The starting design was a nanobody directed at AdhR, a protein from Lactobacillaceae, and it had no well-defined position on its target. All structures and binding outcomes described here were computed, not measured.

The target sequence: MTIDGVAKKFNVTKDTLRYWERIGLLPPIQRNDSGYRDYTEHDMNWVFYIQALRNAGMSIEALIEFVTLYRQGNQTAAARKTLLVDQRQTLLDQ

The starting nanobody: QVQLQESGGGLVQAGGSLRLSCAASGYISDDYIMGWYRQAPGKEREFVAAIYSEGITDYADSVKGRFTISRDNAKNTVYLQMNSLKPEDTAVYYCAALGLSGSDKDYWGQGTQVTVSS

Folding the sequences together gives this model.
């Protein structure tokens, strides 16, 4: 799916999508033969996930940490769970 | 390999309540996004509610305060409690399990009809 299609589907700006890729919240998005970004279904699931956690009030710093741990693989599953539990408690205390 | 089966749909008068269930046949990893979507005749499928691995929830603005998503991991089941139903809530409701890993597959249920009469 094109960046325009993704931006419309998830009600985010194209600049936001490029920013998330640049800071590591999204993986590098593959390019089609014409050089345009081509979002896979898993890329779009990440866009949805990131947007939902941002809407819940999760900080950019916490999201970057979570995504970094996730990409390291299953050995970080407990650390990722602890991060989300701590972040949820912080949001409830606000 | 995973199948999602919705239940609990039906006919209800405006102001009434329904509870939808979505049972999964097989293992779904904790990092899947479990959610509900709906489609009314002549409209695009729209997001209703989602629940994330640590119980973080998100709702469409049109259902906030009326609908509650919940999850029972022991039963491998996701619920949507729908209160204060309106005719505008009439749709086919779909359960979804959306994966985040490149090797994950997304799963969709067949849908259950919810009809709210005035």

Residues are numbered sequentially along each chain, without an antibody numbering scheme.

## Design 1: E54G

We began in the binder's CDR2 with E54G. Without a settled pose, the glutamate had no contacts we could assign. Scoring E54G suggested better binding to the target. The nanobody now had a defined position, with G54 just brushing target L84, V85 and R88. Losing the side chain probably let the loop approach this helix. E54G became the running best.

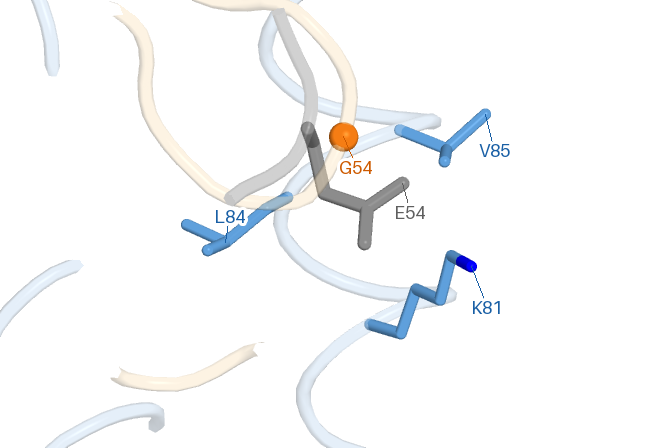
E54G beside target K81, L84 and V85, with the old side chain in gray, the new one in orange and target residues in blue. Dashes in these pictures mark polar contacts in a single prediction; only those that persist from model to model count as bonds in the text.

## Design 2: Y52F

Also in CDR2, Y52F removed the hydroxyl from a ring that rested against target Y49 and A52. My guess from the modelling was that it greatly weakened binding. The complex no longer had a reliable pose. The hydroxyl had no identified bond to the target, so the contacts did not explain the loss.

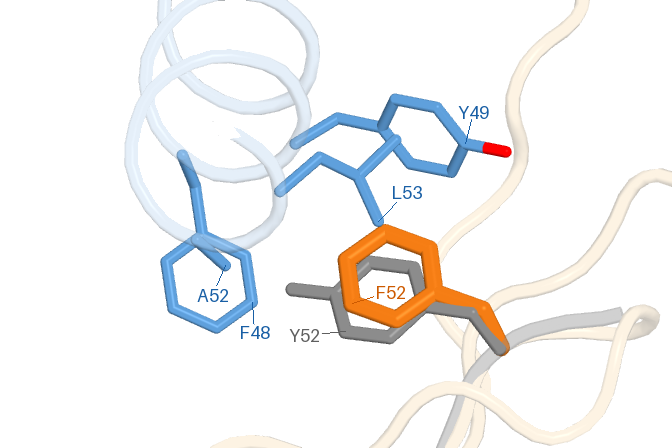
Y52F overlaid on the earlier pose, with target F48, Y49, A52 and L53.

## Design 3: D106P

In CDR3, D106P replaced an aspartate that hydrogen-bonded to target N45. It was predicted to be strongly unfavorable for binding, and the placement became uncertain. Proline's side chain cannot make that bond, and its ring may also have distorted the loop.

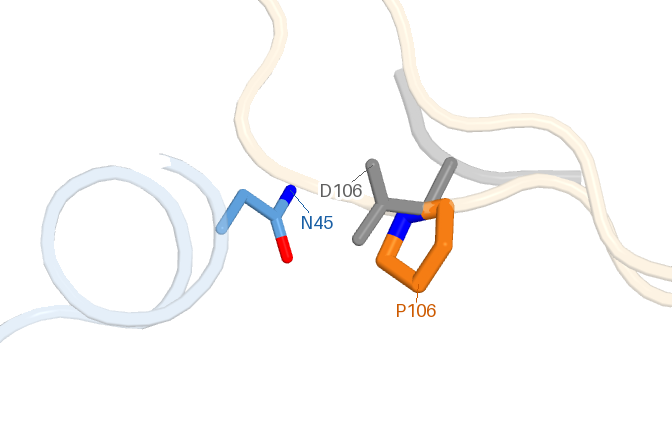
D106P overlaid on the earlier pose, next to target N45.

## Design 4: L98F

L98F put an aromatic ring in place of a CDR3 leucine that only grazed target N45. The computed verdict on binding was strongly unfavorable. No convincing pose emerged. Perhaps the leucine supported the loop's shape in a way the larger ring could not.

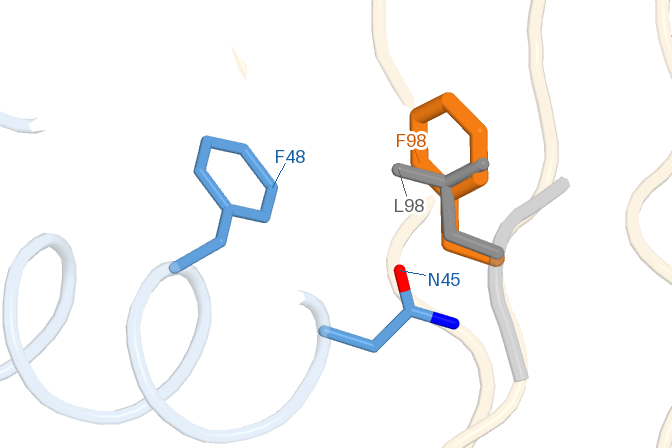
L98F with target N45 and F48.

## Design 5: L100P

L100P changed a CDR3 leucine that lay against target N45, W46, Y49 and Y70, its backbone hydrogen-bonded to W46. The variant was predicted to leave the binder far less able to bind, and its position was unresolved. Proline probably matched neither the leucine's reach nor its backbone geometry.

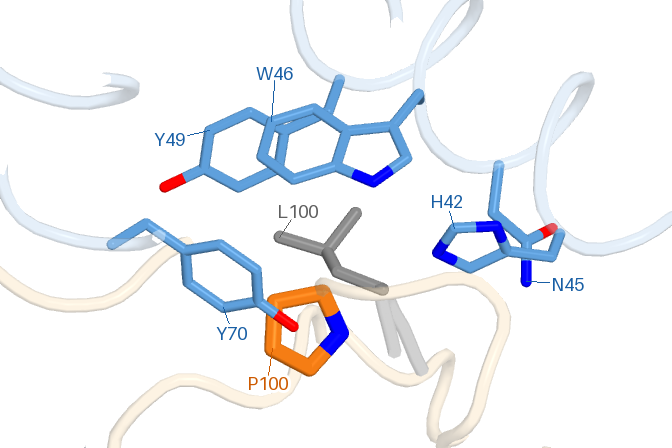
L100P overlaid on the earlier pose, among target H42, N45, W46, Y49 and Y70.

## Design 6: G55R

Back in CDR2, G55R added a long, positive side chain where the backbone hydrogen-bonded to target R88. Scoring suggested much poorer binding, with no dependable pose. The arginine may have repelled R88, or the turn may have needed glycine's flexibility.

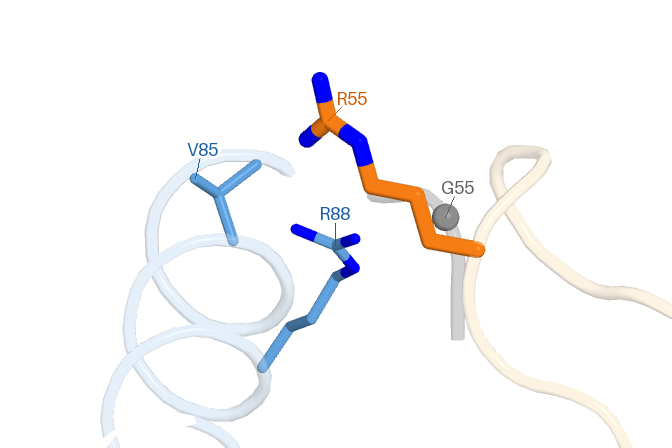
G55R near target V85 and R88.

## Design 7: D106N

D106N exchanged the CDR3 aspartate, with its hydrogen bond to target N45, for a neutral amide. My guess from the prediction was that it strengthened binding. N106 kept the bond to N45 and added one to target E41. An amide can donate a hydrogen bond to glutamate, whereas aspartate would likely have repelled it. The running best became E54G/D106N.

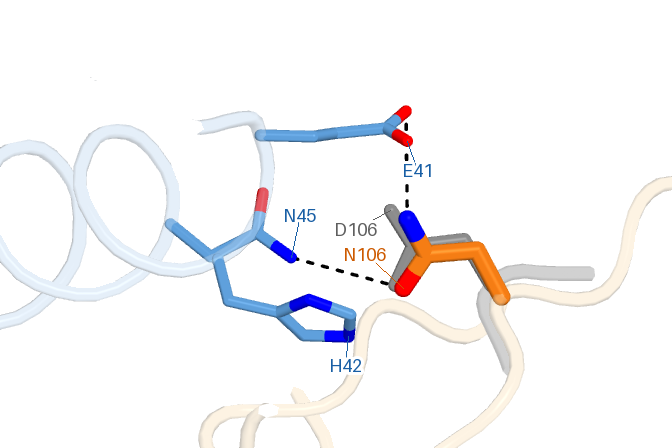
D106N with target E41, H42 and N45.

## Design 8: L98N

L98N made the CDR3 leucine at the edge of target N45 smaller and polar. It was computed to be strongly unfavorable for binding. N98 met target F48, while binder S101 gained packing on Y70 and binder G102 a backbone hydrogen bond to H42. However, binder L100 lost its packing on N45. With phenylalanine also faring badly, I inferred that leucine's particular shape helped position CDR3.

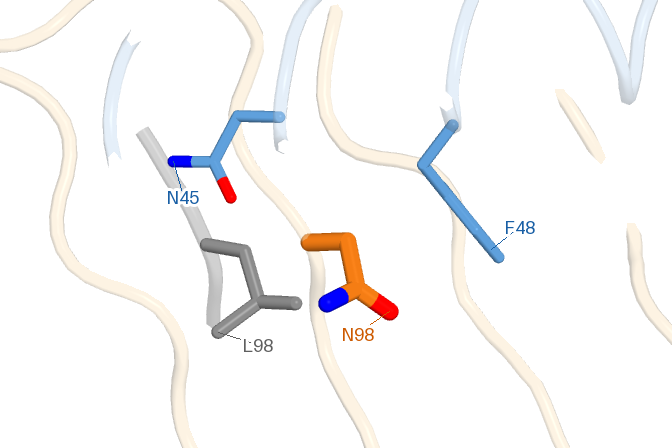
L98N beside target N45 and F48.

## Design 9: S101Y

S101Y enlarged a CDR3 serine whose backbone hydrogen-bonded to target H42. The predicted binding verdict was strongly unfavorable. Tyrosine kept that bond and added packing against target Y70, so the contacts alone offered no explanation. The ring may have been awkward to accommodate in this loop.

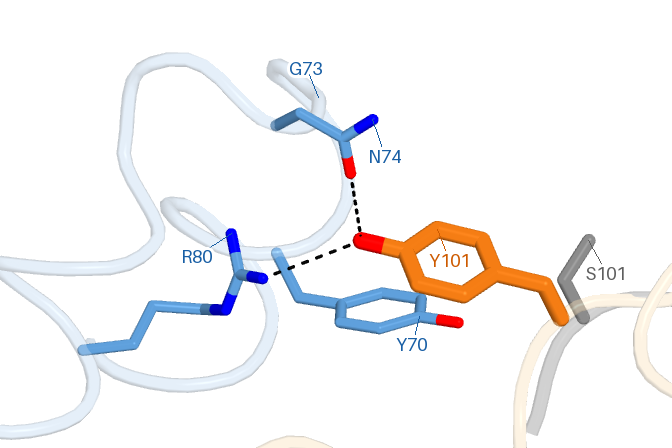
S101Y with target Y70, G73, N74 and R80.

## Design 10: S101R

S101R placed arginine at the same serine, with its backbone link to target H42. This variant was expected to leave the binder far less able to bind. R101 retained the link, lay against target Y70 and hydrogen-bonded to Y70 and N74, but brought its positive charge near target R80. Repulsion may have contributed, although neutral tyrosine also fared badly, making bulk the likelier shared problem.

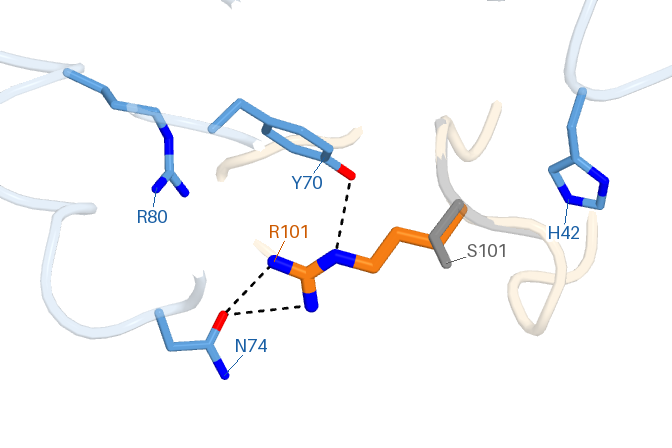
S101R among target H42, Y70, N74 and R80.

## Design 11: D30Y

In CDR1, D30Y replaced an aspartate that formed a salt bridge with target K81. Scoring suggested much poorer binding. The tyrosine rested on K81, and binder Y52 picked up contact with target F48, but the salt bridge was gone. Packing apparently could not make up for the lost charge pair.

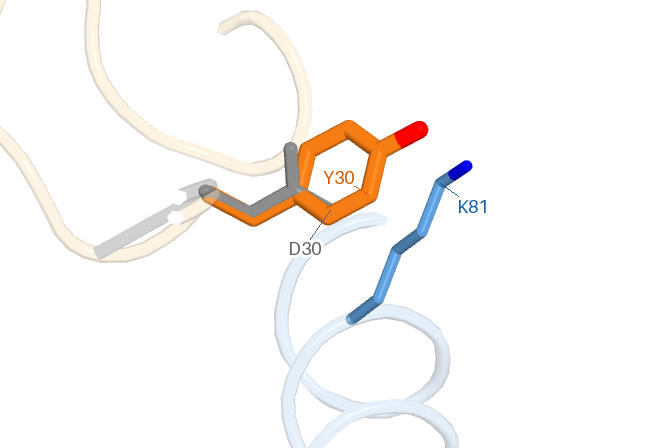
D30Y next to target K81.

## Design 12: L100Y

L100Y substituted for the CDR3 leucine that, in the running best, nestled against target N45, W46 and Y49 and made a backbone hydrogen bond to W46. My guess from the computation was that it sharply weakened binding. The pose became unreliable. As with proline, the likely problem was fit: this largely aromatic patch seemed to suit leucine's branched shape.

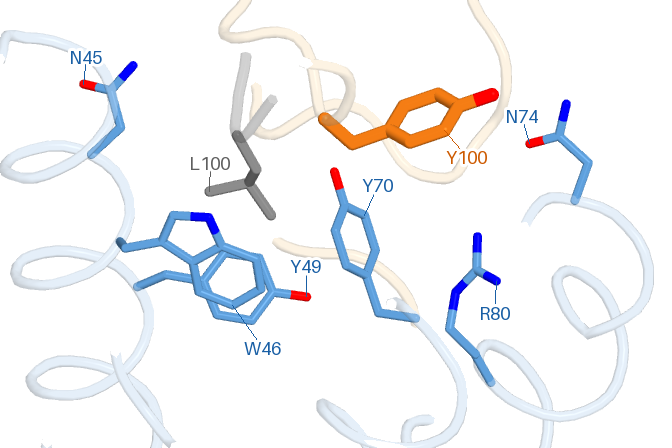
L100Y overlaid on the earlier pose, with target N45, W46, Y49, Y70, N74 and R80.

## Design 13: G54I

G54I gave a branched side chain to the CDR2 glycine that lightly touched target K81, L84, V85 and R88. It was predicted to be strongly unfavorable for binding. I54 packed against L84 and R88 and made a backbone hydrogen bond to R88, but binder G55 lost its own bond to R88. Binder I56 gained contact with target A56 while losing L53 and R88. Isoleucine, perhaps like the original glutamate, seemed to push the loop out of position.

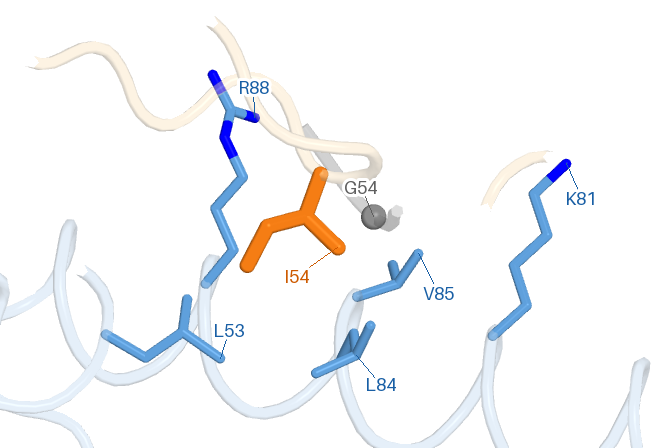
G54I with target L53, K81, L84, V85 and R88.

## Design 14: D31L

D31L replaced a CDR1 aspartate that lay against target Y70 and formed a salt bridge with R80. The modelled binding verdict was strongly unfavorable, and no clear pose remained. Leucine is similar in size but uncharged, so it probably left R80 without a needed partner.

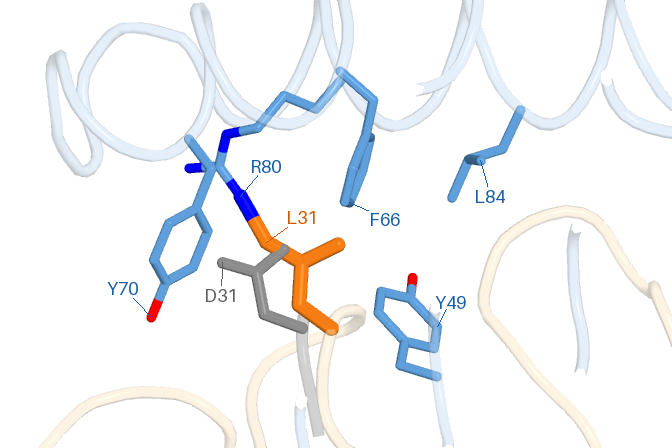
D31L among target Y49, F66, Y70, R80 and L84.

## Design 15: N106H

N106H changed the CDR3 asparagine that hydrogen-bonded to target E41 and N45. The variant was predicted to leave the binder far less able to bind, and it could not be placed with confidence. Histidine can form hydrogen bonds, but its larger ring probably could not reproduce the amide's geometry.

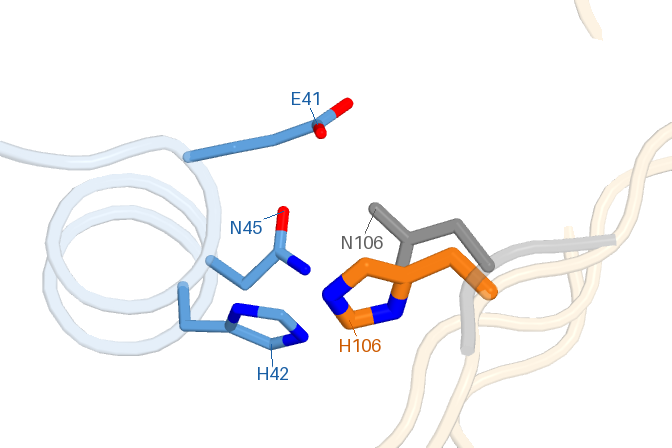
N106H overlaid on the earlier pose, with target E41, H42 and N45.

## Design 16: I56F

I56F enlarged a CDR2 isoleucine that rested on target L53 and R88. Scoring suggested much better binding. F56 kept both contacts and also reached target A56, M58, L84, Q87 and L91. The ring appeared to fill a mostly hydrophobic pocket that isoleucine had only partly occupied. I56F joined the running best.

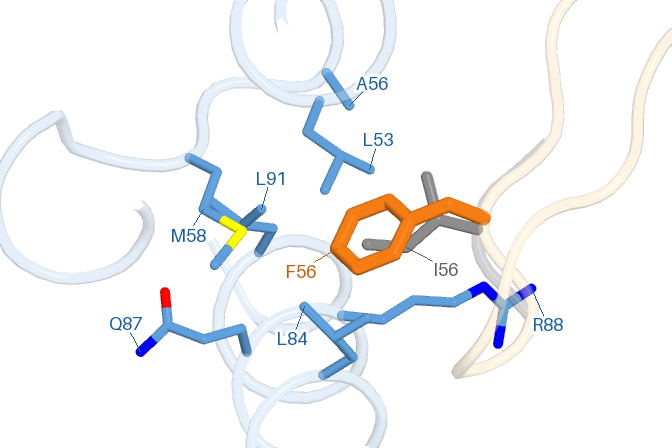
I56F among target L53, A56, M58, L84, Q87, R88 and L91.

## The resulting nanobody

The best design overall was E54G/I56F/D106N. It had a confidently modelled interface and was predicted to bind far better than the start.

Its sequence: QVQLQESGGGLVQAGGSLRLSCAASGYISDDYIMGWYRQAPGKEREFVAAIYSGGFTDYADSVKGRFTISRDNAKNTVYLQMNSLKPEDTAVYYCAALGLSGSDKNYWGQGTQVTVSS

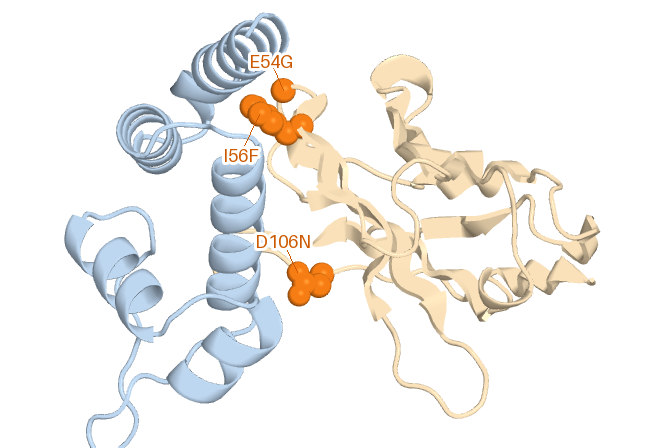
The whole final complex, with the target in pale blue, the binder in pale orange and the side chains that differ from the start as orange spheres.

## What this target wants from a binder

In CDR2, the predictions favored phenylalanine at binder position 56, in the pocket around target L53, M58, L84 and L91. They favored glycines at 54 and 55, allowing a close approach to target R88, and tyrosine at 52 against target Y49 and A52. In CDR1, they favored aspartates at 30 and 31, paired with target K81 and R80.

In CDR3, the preference was for leucine at 100 against target W46 and Y49, leucine at 98, a small serine at 101, and asparagine at 106 bridging target E41 and N45. The backbones of binder G99, L100, S101 and D104 added hydrogen bonds along that helix. Binder I33, F47 and A50 covered target F48, though none was varied.

The predictions argued against removing the CDR1 charges, adding bulk at 54, 55 or 101, introducing proline at 100 or 106, and even the modest swaps Y52F and N106H. Extra contacts alone were a poor guide: a larger side chain was favored only where a pocket seemed ready to receive it.